# Substitutions in a nanobody designed against Nob1

The target was the rRNA maturation endonuclease Nob1 from Acidovorax.

Target sequence: MDSVSPSPRNCCGICGATSYRKVIARDESGAMRPTNRLRCIGCEREFLEVQSWRQGTPWVPAPPEAGP

Starting nanobody, numbered sequentially along the chain: QVQLQESGGGLVQAGGSLRLSCAASGSSISSLSVGWYRQAPGKQRELVAHSATNGITHYADSVKGRFTISRDNAKNTVYLQMNSLKPEDTAVYYCNANDPYSYYYDSYYWGQGTQVTVSS

A model of the two together, with the target as the first chain:
Amino acid sequence: MDSVSPSPRNCCGICGATSYRKVIARDESGAMRPTNRLRCIGCEREFLEVQSWRQGTPWVPAPPEAGP
Amino acid sequence: QVQLQESGGGLVQAGGSLRLSCAASGSSISSLSVGWYRQAPGKQRELVAHSATNGITHYADSVKGRFTISRDNAKNTVYLQMNSLKPEDTAVYYCNANDPYSYYYDSYYWGQGTQVTVSS
Repeated sequence: MDSVSPSPRNCCGICGATSYRKVIARDESGAMRPTNRLRCIGCEREFLEVQSWRQGTPWVPAPPEAGP
Repeated sequence: QVQLQESGGGLVQAGGSLRLSCAASGSSISSLSVGWYRQAPGKQRELVAHSATNGITHYADSVKGRFTISRDNAKNTVYLQMNSLKPEDTAVYYCNANDPYSYYYDSYYWGQGTQVTVSS
């Protein structure tokens, strides 16, 4: 049933949760600022955009030695 | 400051098993979202297994059914049980932790890594 079925399409591709939160973090000055990440309320994986959350392709945190 | 120390890596024959440990200090693992990642030479670091604070787990397709992530809160340690190992599992394995409700800008913590080598 197409008209109702896609609630699962608008959900986390990993765990099926239906919501996420914008990740807020303190910058170096201590001010709280939104980041470019979304965190699933279910699996707690983070994503750079809503489509990645739906597809289940999460952001991978950068390792410390991954700098230039 | 959270510190993570991996252990349990080594050389193992294909089909064998290893259990990796990630011992945490500076915070209780009960408040941390914890994941295992791996990186082979010349490849990008990739997720292997992840355990959310609420008990939800996730595995990379390449390891589903073979690897299990678990926690021991009394020892403040997260484990990765690796069974049916294949040469393609050869990599340095890293533990990563994050407090998902922390507002610190650098709230992701990495261990130093442990080498796993699977011979055929």

All structures and outcomes described here were computed predictions, and none was tested experimentally.

## 1. A52V

Our model estimated that A52V greatly diminished binding relative to the starting design, the initial reference. In the binder's CDR2, A52 had rested against target residues C43 and E44, whereas the valine mutant could not be placed reliably on the target. The site probably had too little room for a branched side chain.

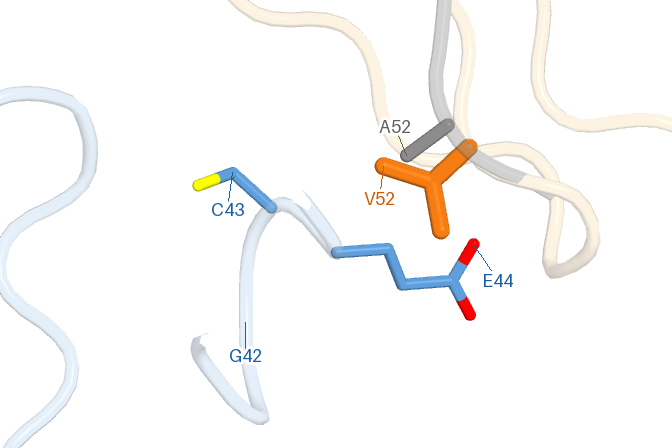
A52V beside target G42, C43 and E44, with the old side chain in gray, the new one in orange and target residues in blue. Each close-up shows one of several predicted models, with close polar atoms joined by dashes; the text counts only contacts that most of the models share.

## 2. Y104T

The predicted binding outcome for Y104T, compared with the reference, was essentially neutral. This CDR3 tyrosine had only grazed target A25 and R26, and threonine just reached A25. The aromatic ring apparently contributed little, and the reference was retained.

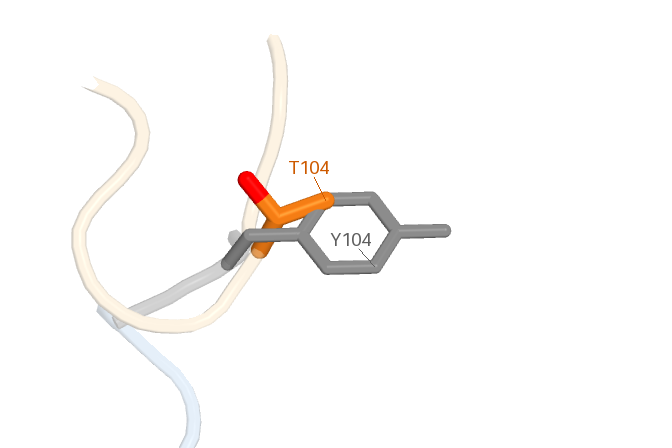
Y104T, with no target residue near enough to be drawn.

## 3. I56V and S102R

The I56V/S102R mutant was modelled as binding about as well as the reference, which it did not replace. In CDR2, valine preserved the isoleucine's packing against target G42 and C43. In CDR3, arginine, like serine, made only marginal contact with target I24. Elsewhere, binder H50 gained a hydrogen bond to the target's C43 backbone and binder Y104 settled against target R26, without evident benefit.

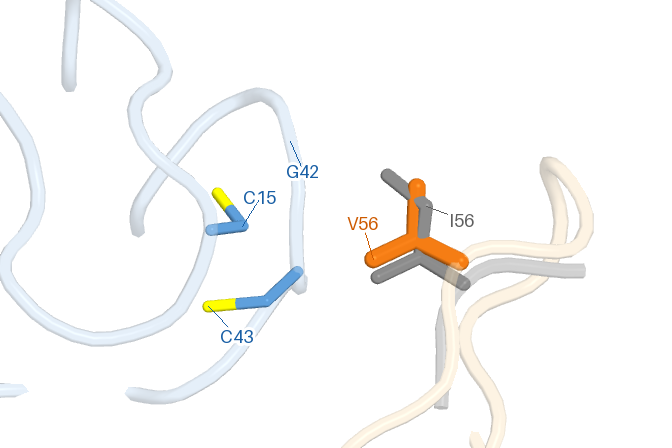
I56V beside target C15, G42 and C43.

## 4. T53A and Y103F

Computed against the reference, T53A with Y103F was negative for binding, and the mutant had no dependable pose. T53, in CDR2, had packed against target E44 and hydrogen-bonded to it through both backbone and side chain. Y103, in CDR3, had contacted target I24 and M32 and formed a backbone-to-backbone hydrogen bond with target R26. Phenylalanine could in principle preserve those interactions, so the missing threonine hydroxyl was the likelier cause, although neither substitution was tested alone.

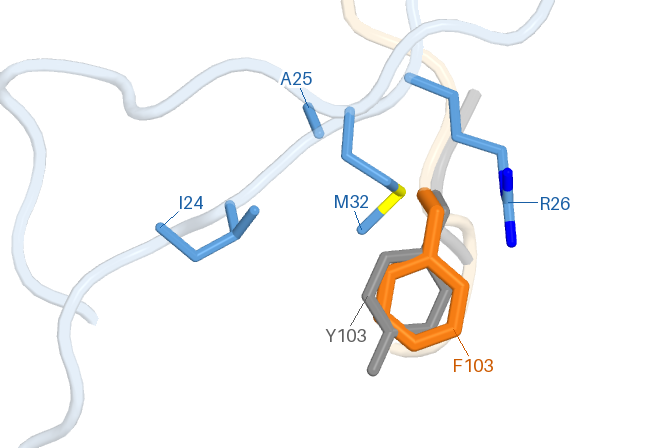
Y103F beside target I24, A25, R26 and M32.

## 5. A52V and Y108N

Predicted affinity after A52V and Y108N was sharply reduced, and no reliable complex emerged. In the reference, the CDR3 residue Y108 had hydrogen-bonded to target E46 and lain against E46, W59 and P61. Because A52V alone had been enough to disrupt the pose, this mutant revealed little about asparagine at position 108.

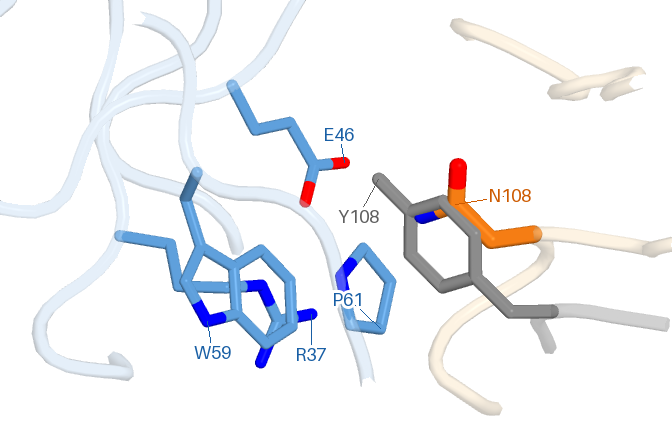
Y108N beside target R37, E46, W59 and P61.

## 6. I56F

The model estimated that I56F left binding about the same. Isoleucine had contacted target G42 and C43, while the larger ring lay against I14, C15 and C43. Binder S33 gained packing on target E44 and binder H50 bonded to the target's C43 backbone, but binder Y37 lost contact with target P61. The contacts seemed to have been redistributed without net benefit, and the reference stood.

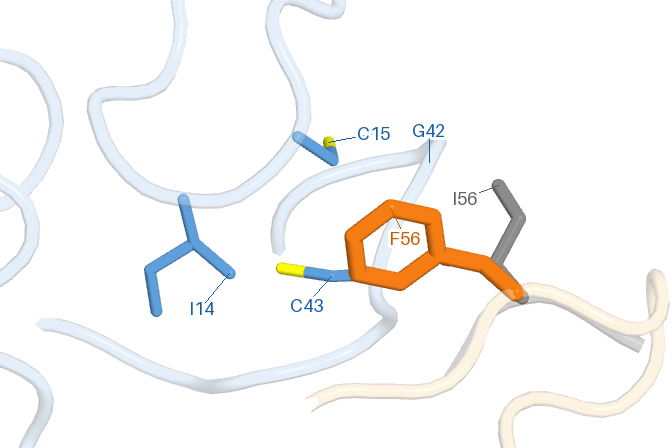
I56F beside target I14, C15, G42 and C43.

## 7. Y108F

For Y108F, the expected binding outcome was little different from the reference, which was kept. Phenylalanine retained the packing against target E46, W59 and P61 but lacked the hydroxyl that had bonded to E46. That hydrogen bond therefore appeared dispensable.

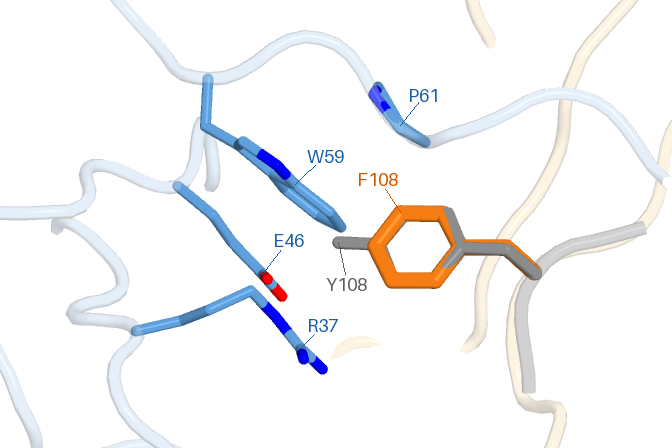
Y108F beside target R37, E46, W59 and P61.

## 8. Y105N

The Y105N mutant was predicted to be roughly equivalent to the reference as a binder and was not adopted. The CDR3 tyrosine had lain along target R26, D27 and E28, whereas asparagine only brushed R26. Binder H50 again bonded to the target's C43 backbone. Either this offset the lost packing or the ring had contributed little in that pose.

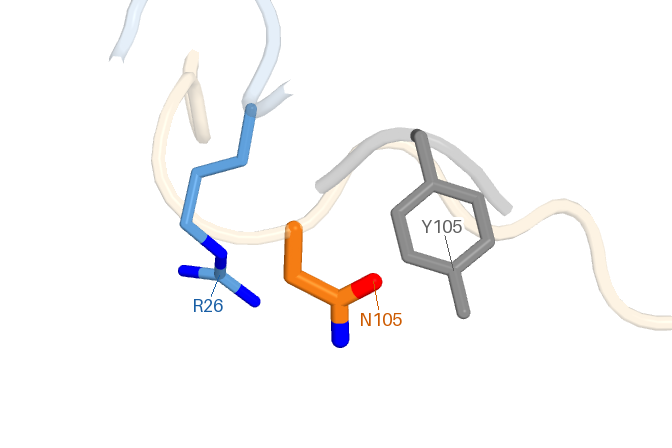
Y105N beside target R26, with the old binder overlaid on the new pose.

## 9. N54T and P100V

The computed effect of N54T with P100V was positive for binding, and this mutant became the reference. In CDR2, threonine maintained the asparagine's hydrogen bond to the backbone of target G42. In CDR3, valine packed against target R39 and E44 as proline had, although the backbone hydrogen bond to R39 disappeared.

Three other binder residues gained interactions: S33 packed against target E44, H50 bonded to the target's C43 backbone, and N98 bonded to target E46. Removing the proline's constraint may have let CDR3 settle more favorably, but the two substitutions were not separated here.

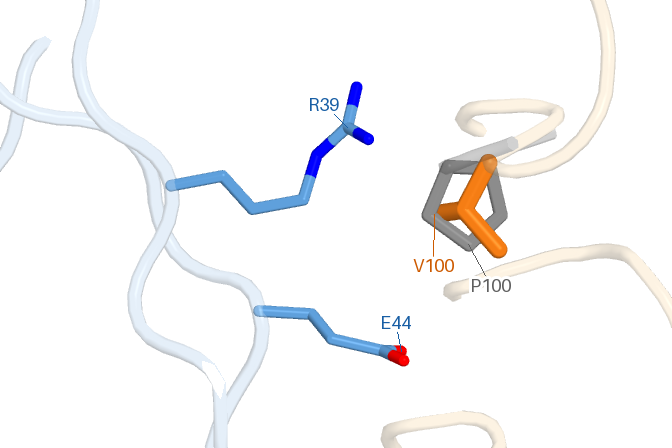
P100V beside target R39 and E44.

## 10. S33R and A52M

Modelled affinity after S33R and A52M fell far below that of the new reference, with no trustworthy pose. S33, in CDR1, had touched and hydrogen-bonded to target E44, against which binder A52 also lay. Arginine might have complemented the glutamate's charge, but two long side chains probably overcrowded this region. Their separate effects remained unknown.

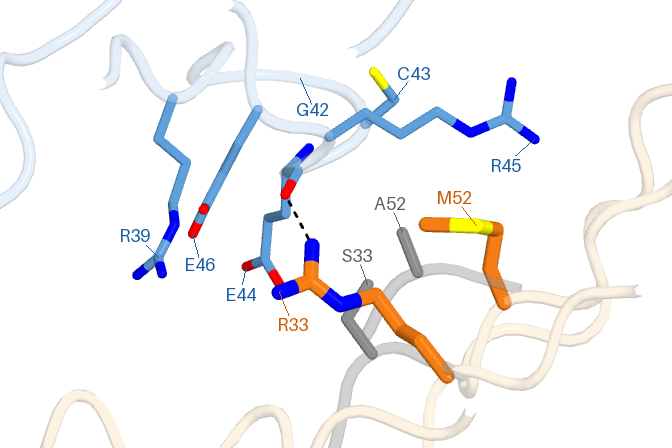
S33R and A52M beside target R39, G42, C43, E44, R45 and E46.

## 11. I56M

Our model estimated that I56M diminished binding, so it was discarded. Methionine touched the same target residues as isoleucine, namely C15, G42 and C43, and the contacts thus did not explain the loss. Since valine and phenylalanine had been tolerated in the earlier background, methionine's flexibility was a more plausible liability than its size.

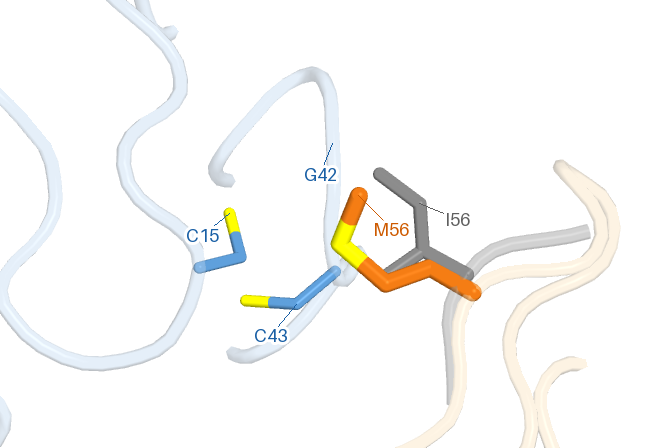
I56M beside target C15, G42 and C43.

## 12. V100L and Y108N

The predicted binding outcome for V100L with Y108N was a gain over the reference, and both substitutions were carried forward. Leucine continued to pack against target R39 and E44, whose aliphatic stems can support a nonpolar side chain. Asparagine gave up the tyrosine's interactions with target E46 and W59, keeping only P61.

Meanwhile, binder Y105 gained packing against target T35 and a backbone hydrogen bond to target R37, while binder S33 lost its packing on target E44. CDR3 appeared to have found a better fit, though neither substitution could be credited individually.

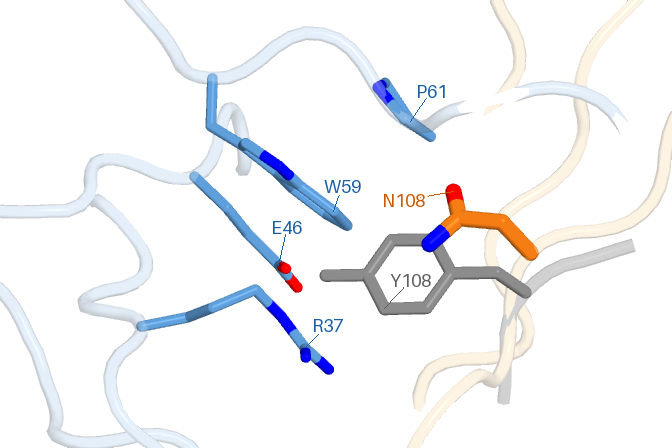
Y108N beside target R37, E46, W59 and P61.

## 13. A52V

Set against the updated reference, the A52V mutant was predicted to be a much weaker binder and was rejected. This time a pose was obtained, with valine against target C43 and E44. Binder S33 gained a hydrogen bond to target E44, and binder H58 reached target C43. However, binder T54 lost its bond to the target's G42 backbone, and binder I56 lost target C15 and G42. The added bulk seemed to push neighboring CDR2 residues away from the target loop.

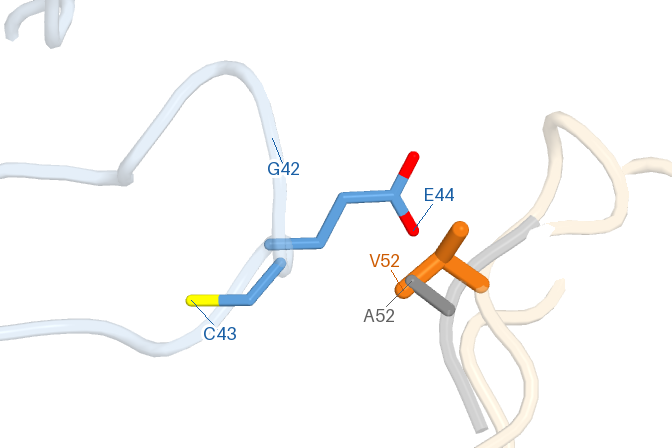
A52V beside target G42, C43 and E44.

## 14. N96L

Computed against the reference, N96L was positive for binding and was adopted. Asparagine at this CDR3 position had scarcely reached target P61, whereas leucine packed against it. The binder's framework residue W110 exchanged its packing on P61 for a hydrogen bond to that residue's backbone, and gained contact with target V60. A hydrophobic side chain probably suited the nonpolar proline ring better than an amide did.

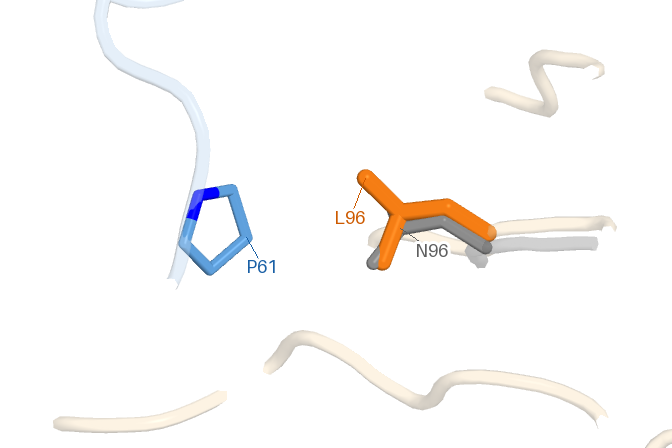
N96L beside target P61.

## 15. T54N

Predicted affinity after the reversion T54N was essentially unchanged, and threonine was kept. Asparagine preserved the hydrogen bond to the target's G42 backbone but not the threonine's packing against target E44. This equivalence suggested that P100V had driven the gain in mutant 9, although the background had since changed.

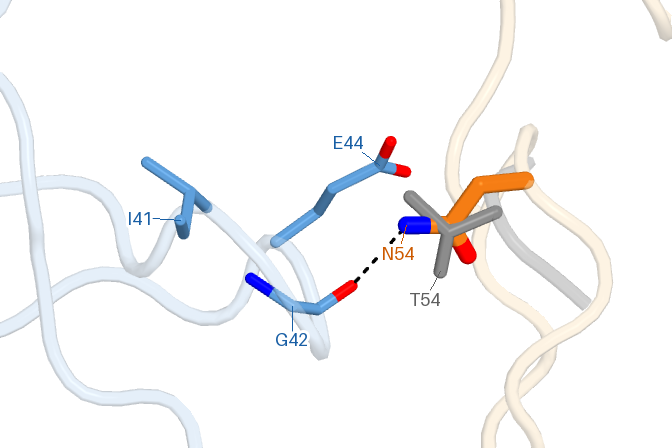
T54N beside target I41, G42 and E44.

## 16. N108R

The model estimated that N108R greatly diminished binding, and the reference was retained. Arginine contacted target W59 as well as P61, and binder S33 gained a hydrogen bond to target E44. Binder W110, however, lost both its packing on target V60 and its bond to the P61 backbone. Since bulky aromatics had been accommodated here earlier, arginine's charge or reach may have disturbed the arrangement around W110.

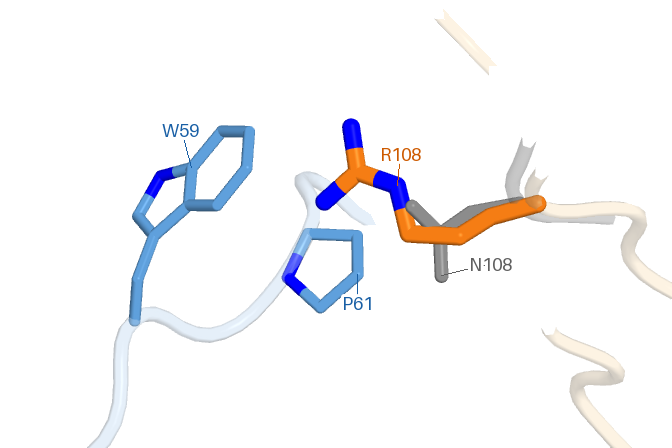
N108R beside target W59 and P61.

## The best design and the preferences of the target

Mutant 14, carrying N54T, N96L, P100L and Y108N, was the best design overall. It was predicted to bind far better than the starting nanobody, although its modelled interface was only moderately certain.

Final sequence: QVQLQESGGGLVQAGGSLRLSCAASGSSISSLSVGWYRQAPGKQRELVAHSATTGITHYADSVKGRFTISRDNAKNTVYLQMNSLKPEDTAVYYCLANDLYSYYYDSNYWGQGTQVTVSS

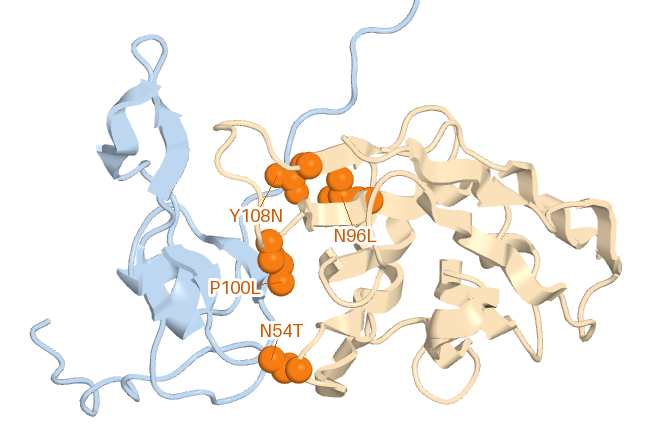
The final complex, with the target in pale blue, the binder in pale orange and side chains differing from the start as orange spheres.

Along target residues G42 to E46, the predictions favored a close-fitting CDR2. This meant alanine at binder position 52, threonine at 53 to bond with target E44, and threonine or asparagine at 54 to bond with the target's G42 backbone. Isoleucine served at 56, where valine and phenylalanine had also been tolerated. Binder H50 and N98 added hydrogen bonds to target C43 and E46, and leucine at 100 covered target R39 and E44.

At the target's proline-rich segment, V60 to P64, the predictions favored nonpolar packing from binder L96 and W110, with the tryptophan also bonding to the backbone. Asparagine sufficed at 108. Binder Y103 and Y105 extended the interface to target A25, R26, M32 and T35 to R37, while positions 102 and 104 seemed to matter little.

The predictions argued most consistently against enlarging binder A52. They also disfavored arginine at 108, methionine at 56 and, less certainly because they were tested only in pairs, arginine at 33 and loss of the hydroxyl at 53.